Designing a nanobody against the CR006 P-loop domain-containing protein

How does a binder grip a mostly helical surface where acidic side chains lie among aromatic and other nonpolar ones? Carboxylates are costly to take out of water without a polar partner, while greasy groups favor burial. This site on the CR006 P-loop domain-containing protein of Spirosoma agri presents both to a nanobody, with its three CDR loops and supporting framework. Nothing here is measured: all structures and effects on binding are a model's predictions.

Target: MKDKIIIFDDPLSSLDYNRRRRTVREIIKLVSKAKQVIVLSHNDALVHELYCAREVKKSRISYYIGQIEQSSVLLPFDIEDHVKGKDHLNKSYKSLKNFLASPNLSNKNDCLENIRIALESSIKKKNFTLIENHNKTFTDLIKTLEENTAILFRGQNDKSKVIDTLRDLDSVSWPVHHGQACDIDMNWSNSPENITLEELKGYVEDTINLIDHVL

Starting nanobody, the initial running best: QVQLQESGGGLVQAGGSLRLSCAVSGSSLDIYRMGWYRQAPGKQREFVASIRRFGNIYYRDSVKGRFTISRDNAKNTVYLQMNSLKPEDTAVYYCNAKFLDPDDDGRPYRYWGQGTQVTVSS

Here is the predicted structure of the unmutated complex.
């Protein structure tokens, strides 16, 4: 196979997240075994995921097929710039930074969901090859980080403290993510109905710190 | 069943100190993220401080450097040391415990105490 060129012609007709992840993993396995792997695709998410894989970072090249004077041509292409507006991590991270610049509760549910999206996306992106099932929920990803001794955090961060922080962040988005009205409050008489602005600020600050310096 | 009992509130002059305690019964403290909240008359309940299971701490900005949260798992008790108290710190202070059930997709369960009054006179 080392003397073969493998061409994938539109290898994914479905946008099923699970199928995309499996397809990406199989193509990546072939990169080390073949002389060259060429992927032709209309699926931005598939192309971006392949491009961002750690295993291909030093050997990747991307183009788009454009048209000049009714002829097809290969044009320079930066897949990361192309999907920048659709990048869940970049959009959610930017939303959280904007929140810190002008904190308010008017869009708290979007903010809570962006915390979950940013953390989930960061964990999956930075640990792509070490997480065998990228279909996992954020809660399940936290369990994977806790159990997998090969996954390391940057700096001198205590794993137990990182996991504890992630679990607390998971809990604040839980009702929004699961479509439920609220947390379960036990033996309460003066329970507040909503997260406070100061709590939300703290959670957003924790999220940004984890993404920037720890995960 | 889990119960939280706050104590240590009272009347104090501005610049003074108080130490609030929250005794947890019916469960081991070490499985909870613990927090302190406060509510002044006519205002919404607001966050004061939290301490996670393994010691990560967060404070609201207005109390940083003045208040210290701590936990003693052996005594099943959480503390809030409040120094340099100001009249705007006057409120009922509530202890909160949050448990995250890993068997129910991380669903949070929260328990609240009955509160203890803190009054800071000018």
């Amino acid at each position: 196979m080392k003397d073969k060129i493998i061409i994938f012609d539109d290898p994914l007709s479905s946008l099923d997240y699970n199928r995309r992840r499996r397809t990406v993993r199989e193509i990546i396995k072939l990169v080390s075994k073949a002389k060259q792997v060429i992927v032709l695709s209309h699926n931005d998410a598939l192309v971006h995921e392949l491009y961002c894989a750690r295993e291909v970072k030093k050997s990747r090249i991307s183009y788009y097929i454009g048209q000049i004077e009714q002829s097809s041509v290969l044009l320079p292409f930066d897949i990361e710039d192309h999907v920048k507006g659709k990048d869940h991590l970049n959009k959610s991270y930017k939303s959280l930074k904007n929140f810190l610049a002008s904190p308010n509760l008017s869009n708290k549910n979007d903010c809570l969901e962006n915390i979950r999206i940013a953390l989930e996306s960061s964990i999956k992106k930075k640990n792509f090859t070490l997480i065998e099932n990228h279909n996992k929920t954020f809660t399940d990803l936290i369990k994977t980080l806790e159990e997998n001794t090969a996954i390391l955090f940057r700096g001198q961060n205590d794993k137990s403290k990182v996991i504890d922080t992630l679990r607390d962040l998971d809990s604040v988005s839980w009702p929004v993510h699961h479509g439920q009205a609220c947390d379960i409050d036990m033996n309460w008489s003066n329970s507040p109905e909503n997260i406070t602005l100061e709590e939300l600020k703290g959670y957003v600050e924790d999220t940004i710190n984890l993404i920037d310096h720890v995960l | 069943q889990v119960q939280l009992q706050e104590s240590g509130g009272g009347l104090v002059q501005a610049g003074g100190s108080l130490r609030l305690s929250c005794a947890v019964s019916g469960s081991s403290l070490d499985i909870y993220r613990m927090g302190w909240y406060r509510q002044a008359p006519g205002k919404q309940r607001e966050f004061v401080a939290s301490i996670r299971r393994f010691g990560n701490i967060y404070y609201r900005d207005s109390v940083k450097g003045r208040f210290t949260i701590s936990r003693d798992n052996a005594k099943n008790t959480v503390y809030l040391q409040m120094n340099s108290l100001k009249p705007e710190d006057t409120a009922v202070y509530y202890c909160n415990a949050k448990f995250l059930d890993p068997d129910d997709d991380g669903r949070p369960y929260r328990y609240w105490g009955q509160g203890t009054q803190v009054t800071v006179s000018s």

Variant 1. Q: Binder F54 in CDR2 rests against target S160 and D164, and binder L100 in CDR3 against target R167 and S171. Is predicted binding increased, decreased or unchanged by F54L+L100A? A: Greatly decreased. The model finds no reliable placement, and neither substitution can be blamed alone.

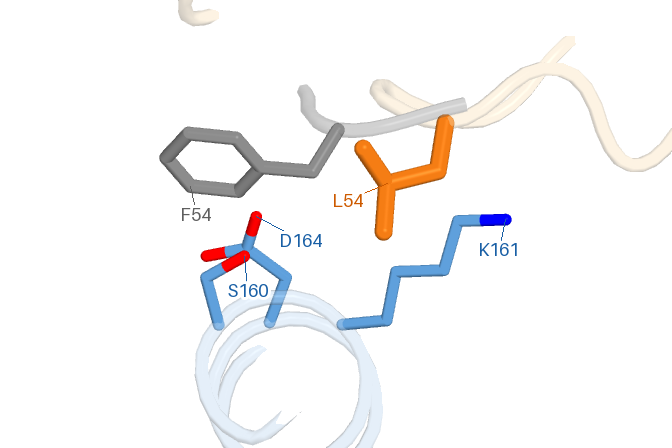
F54L beside target S160, K161 and D164, with the old side chain gray, the new one orange and target residues blue. These views use one predicted model apiece and draw its polar contacts as dashes; a bond that most other predictions lack is treated as absent in the text.

Variant 2. Q: F54V alone replaces the ring lying on target S160 and D164 with a short, branched group. Is this a stronger or weaker predicted binder than the running best? A: Much weaker. With no trustworthy complex, contacts cannot explain why.

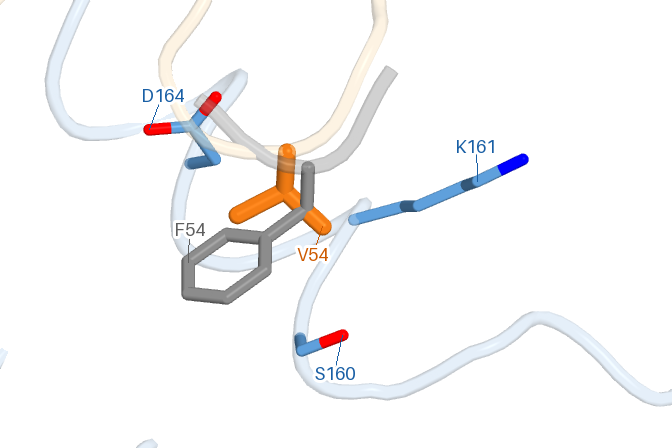
F54V beside target S160, K161 and D164.

Variant 3. Q: If the binder carried L100F, enlarging the leucine against target R167 and S171, would predicted binding strengthen? A: No, it would weaken. The docking becomes uncertain; perhaps a rigid ring fits poorly on this polar patch.

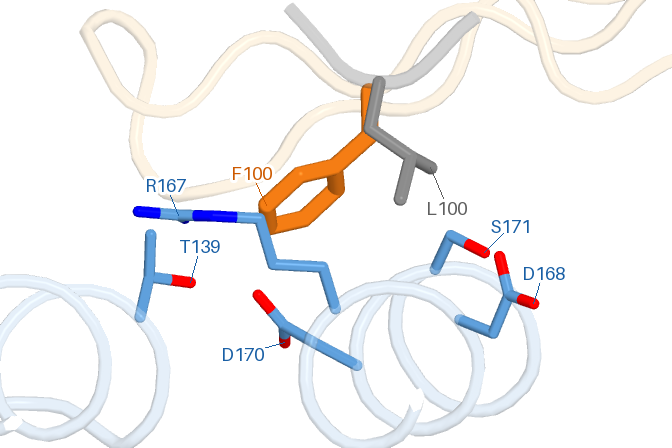
L100F near target R167, D168 and S171.

Variant 4. Q: Binder Y32 in CDR1 makes no lasting target contact. Does Y32G damage the interface? A: No, predicted binding benefits, and this becomes the running best. The nanobody repositions, bringing its Y58, R107 and P108 against target Y203, H177 and V176, respectively, while its Y37, R53 and R60 lose some packing. The gain seems indirect, possibly through extra room or backbone flexibility.

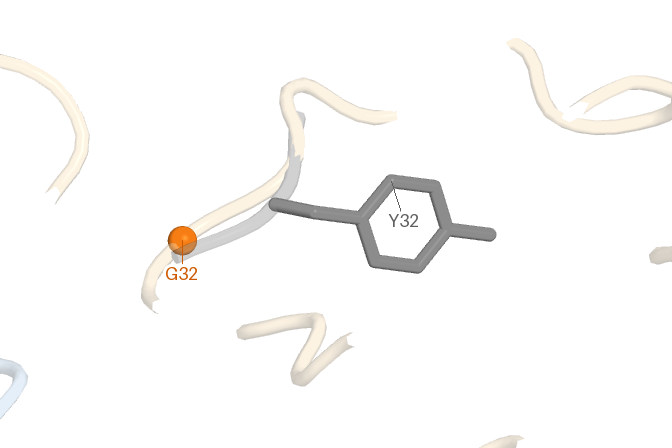
Y32G, with no target residue close enough to draw.

Variant 5. Q: Binder P102 in CDR3 leans on target R167 and hydrogen-bonds through its backbone to target K143. After P102L, how well is the nanobody expected to bind? A: Far less well. No dependable arrangement emerges. Proline restricts its backbone, so it may help shape this loop.

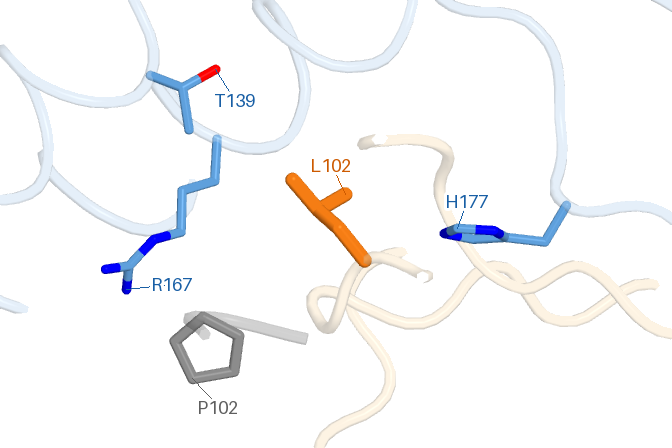
P102L, overlaid on the earlier design's pose, near target T139, R167 and H177.

Variant 6. Q: In CDR3, binder R107 lies against target W174 and H177, and binder R110 against target V176. How would you classify predicted binding after R107G+R110H? A: Decreased. The histidine keeps the packing and adds a backbone hydrogen bond with target H177, but the glycine only grazes target W174. Uncovering that tryptophan may be the cost, though the two effects are not separated.

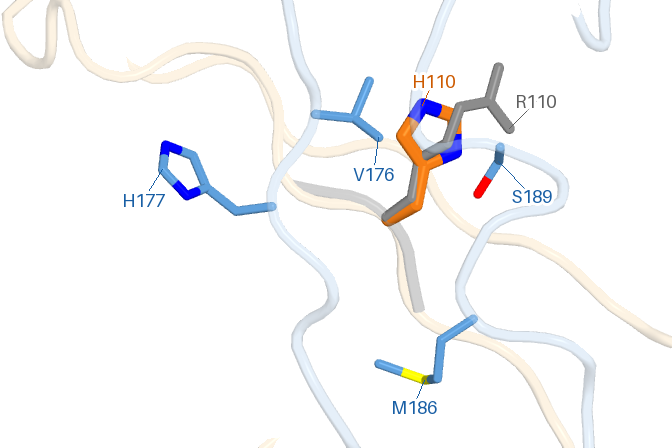
R110H near target V176, H177, M186 and S189.

Variant 7. Q: Binder Y111 in CDR3 just brushes target Q180. Is Y111M a stronger or weaker predicted binder? A: Neither, and it is not kept. In a shifted complex, methionine meets target M186 and N187, but the packing gained with Y32G disappears. Gains and losses plausibly cancel.

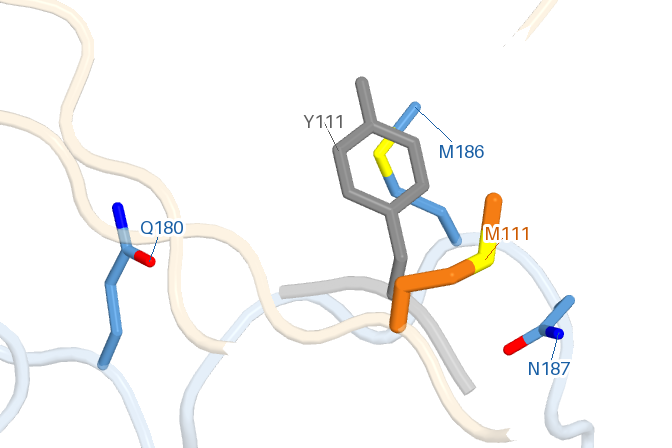
Y111M near target Q180, M186 and N187.

Variant 8. Q: Binder F54 now covers target S160, K161 and D164. With F54A, would predicted binding strengthen? A: Yes, and Y32G+F54A becomes the running best. Alanine nestles against target D164 and T165, its backbone hydrogen-bonding to target D168. As the binder resettles, its R33 switches salt bridges from target D168 to E199, which binder S50 also hydrogen-bonds. A methyl group may allow a closer approach than valine or leucine, although those were tried without Y32G.

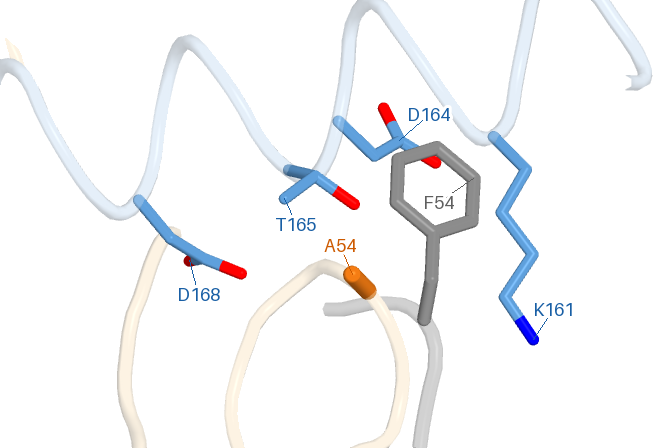
F54A near target K161, D164, T165 and D168, with the old binder overlaid on the variant's pose.

Variant 9. Q: Binder D105 in CDR3 hydrogen-bonds to target T137 and, through its backbone, to target T139 and W174, but sits near the like charge of target D140. Does D105G damage the interface? A: No, predicted binding holds, and the running best stays. Glycine keeps only the bond to target W174; relief from repulsion may offset the lost bonds.

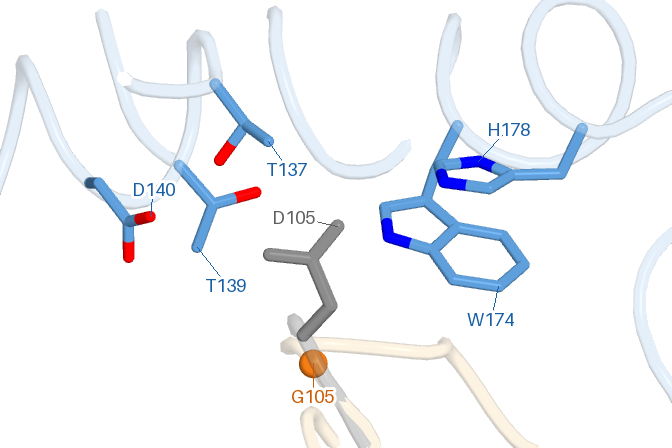
D105G near target T137, T139, D140 and W174.

Variant 10. Q: Binder R110 forms salt bridges with target D185 and E193 and backbone hydrogen bonds with target I184 and M186. After the charge reversal R110D, what binding is expected? A: About the same, so it is set aside. Those bonds vanish and aspartate sits near the negative target E193, while binder P108 gains packing on target S171. The contacts do not explain this tolerance.

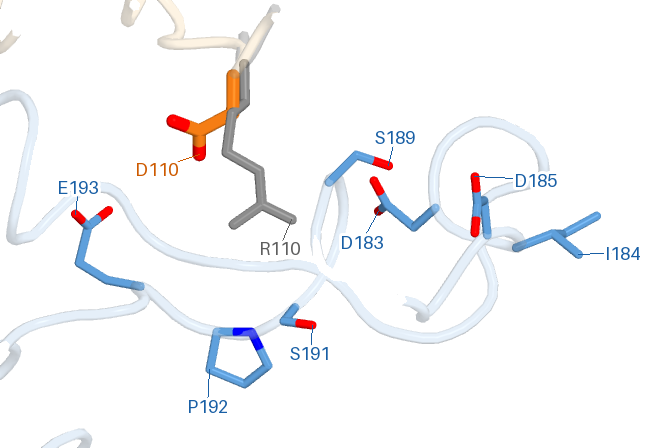
R110D near target I184, D185 and E193.

Variant 11. Q: Binder R52 in CDR2 pairs with target D168 and D206 and rests on target Y203. Is predicted binding increased, decreased or unchanged by R52L? A: Essentially unchanged, and the running best stands. Leucine loses the salt bridges but still touches target D168 and Y203, while binder Y58 settles onto target G202 and Y203. Nonpolar packing may compensate for the charge pairs.

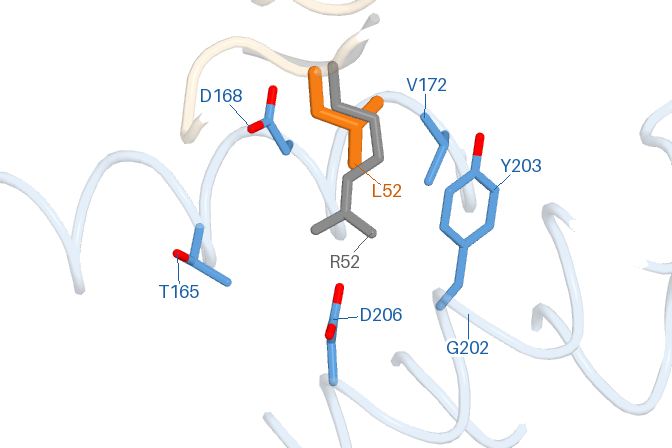
R52L near target D168, Y203 and D206.

Variant 12. Q: Binder P108 in CDR3 sits against target W174, P175 and D183. Is P108N predicted to be stronger or weaker than the running best? A: Much weaker. Asparagine merely skims target W174 and I184, and binder K98 loses its salt bridge to target D183. A flexible polar residue probably replaces neither proline's nonpolar surface nor its stiffness.

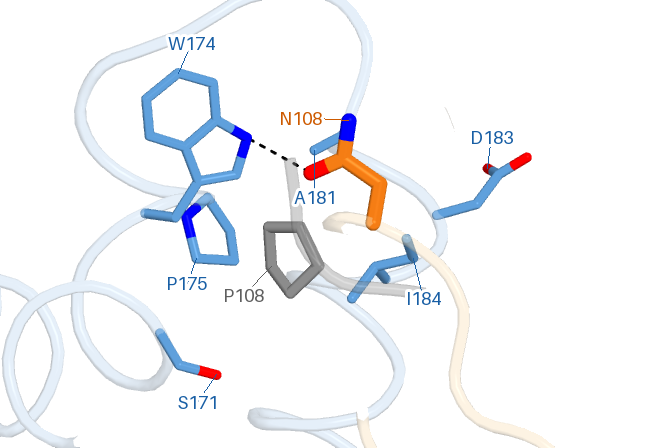
P108N near target W174, P175, D183 and I184.

Variant 13. Q: Binder D30 in CDR1 has no regular target partner, and binder L100 now scarcely reaches target R167 and S171. Would D30R+L100V strengthen predicted binding? A: No, it would stay about level, and neither is kept. Arginine pairs with target D164 but nears the positive target R167, and valine grazes target S171. Repulsion and contacts lost by binder R53 may cancel the new bridge.

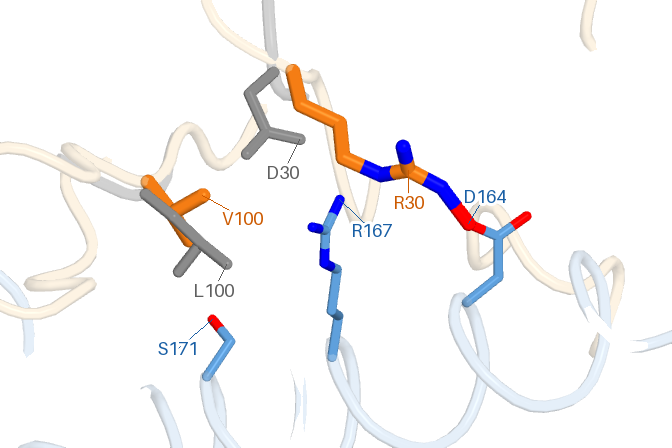
D30R+L100V near target D164, R167 and S171.

Variant 14. Q: Binder Y111 now rests on target M186. Can you tell whether Y111L harms the interface? A: Predicted binding holds, leaving the running best in place. Leucine contacts target M186 and N187, while binder Y94 and W112 lose hold of target W188. Like methionine earlier, it suggests that the aromatic ring is dispensable here.

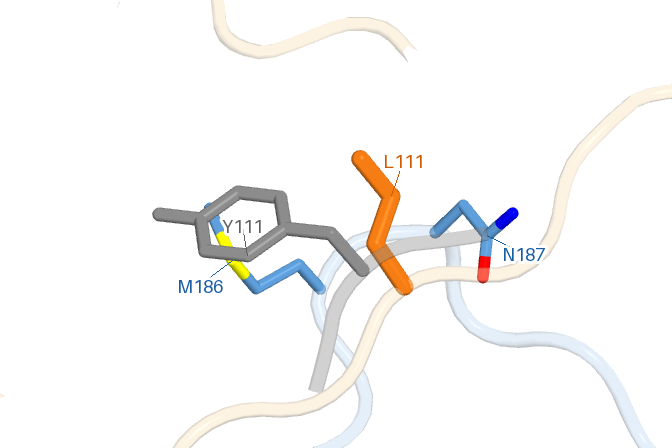
Y111L beside target M186 and N187.

Variant 15. Q: In CDR3, binder K98 forms a salt bridge with target D183, while binder P102 now lacks a consistent contact. After K98I+P102L, how well is the nanobody expected to bind? A: Far less well. The binder moves, isoleucine hardly reaches target S171 and V172, and leucine meets target W174. The lost charge may matter, but P102L also hurt alone in an earlier design, so loop shape is another suspect.

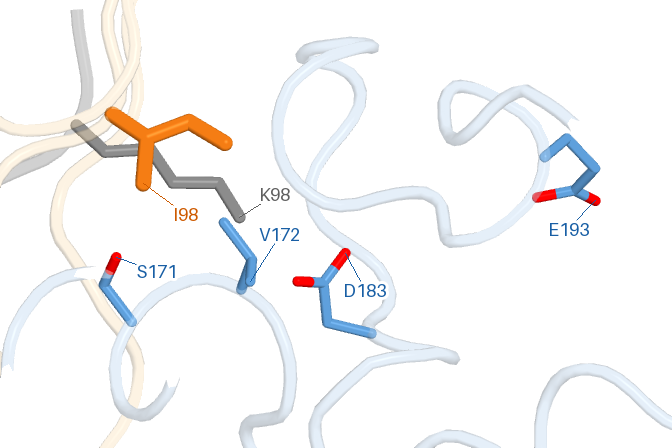
K98I near target S171, V172, D183 and E193.

Variant 16. Q: Binder R52 bridges to target D168 and D206, and binder R110 to target D185 and E193. How would you classify predicted binding after R52L+R110D? A: Increased, and both join the running best. In a rearranged complex, leucine stays against target D168 and Y203. Aspartate now pairs backbones with target M186, touches target N187, and hydrogen-bonds to target S189 and the backbone of target W188 and S189. Each substitution was neutral alone, so together they may favor a placement that gives the carboxylate these partners.

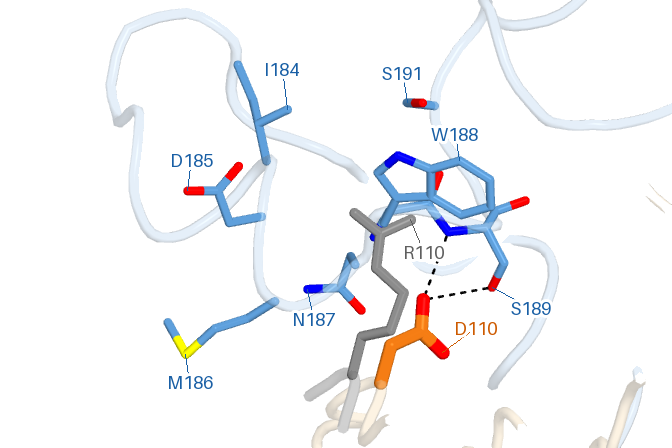
R110D near target M186, N187, W188 and S189.

Variant 17. Q: Binder D30 still lacks a stable contact, and binder G32 lightly touches target D168. Is D30W+G32E a stronger or weaker predicted binder? A: Much weaker. Tryptophan finds no lasting partner, glutamate only brushes target S171, and the displaced binder loses its L52 contact with target Y203. Added bulk or negative charge near an acidic helix could be responsible.

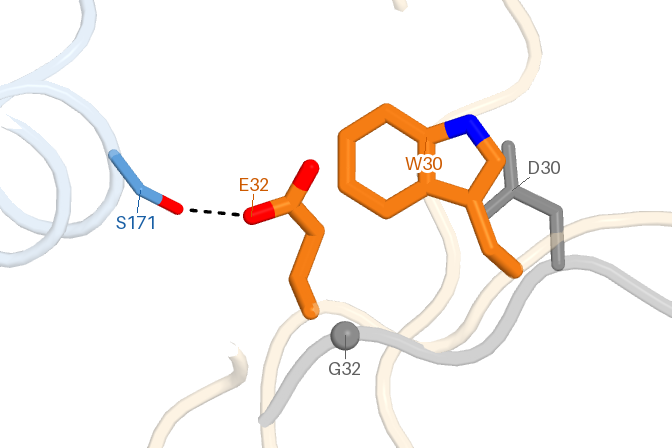
D30W+G32E near target S171, with the old binder overlaid on the variant's pose.

Variant 18. Q: Binder D105 now only skirts target T139 and K143. If the binder carried D105G, would predicted binding strengthen? A: No, it would stay about the same, and aspartate remains. Glycine makes only glancing contact with target T139 and W174, again suggesting that this side chain contributes little overall.

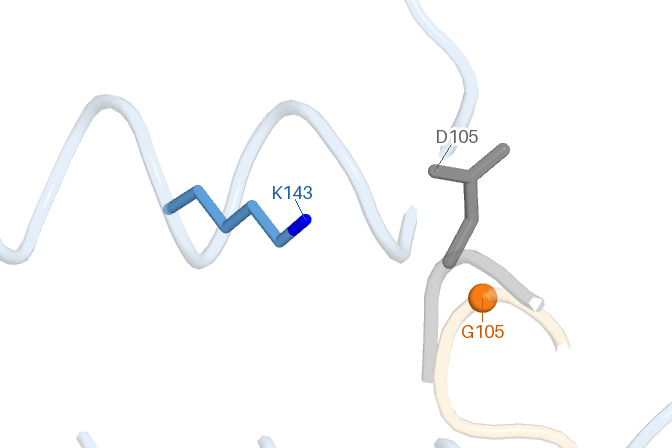
D105G near target K143.

The best design overall carries Y32G+R52L+F54A+R110D. Its interface is confidently modelled, and it is predicted to bind far better than the start.

Final sequence: QVQLQESGGGLVQAGGSLRLSCAVSGSSLDIGRMGWYRQAPGKQREFVASILRAGNIYYRDSVKGRFTISRDNAKNTVYLQMNSLKPEDTAVYYCNAKFLDPDDDGRPYDYWGQGTQVTVSS

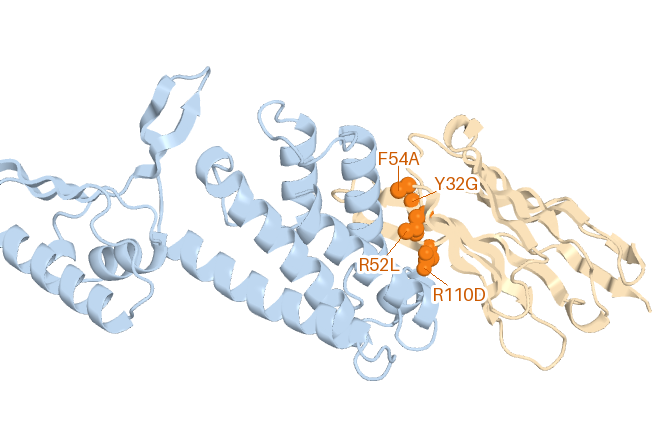
The whole final complex, with the target pale blue, the binder pale orange and side chains that differ from the start as orange spheres.

What, then, does this target want? The predictions favor small binder residues at 32 and 54, with alanine at 54 close against the target helix bearing D164, T165 and D168. They favor nonpolar L52 against target Y203 together with D110, a hydrogen-bond acceptor for target W188 and S189. Binder R107 and P108 cover target W174, binder Y37 and W112 meet target W188, and binder F47 and Y58 lie around target E199.

Positive charge appears useful in particular places: binder R33 and K64 pair with target E199 and E198, respectively, yet replacing the arginines at 52 and 110 together improves predicted binding. The predictions disfavor leucine for the binder's proline at 102, asparagine for its proline at 108 and, in the starting design, valine at 54 or phenylalanine at 100. Paired substitutions also suggest caution about stripping binder K98 or R107, or loading CDR1 with bulk and acid.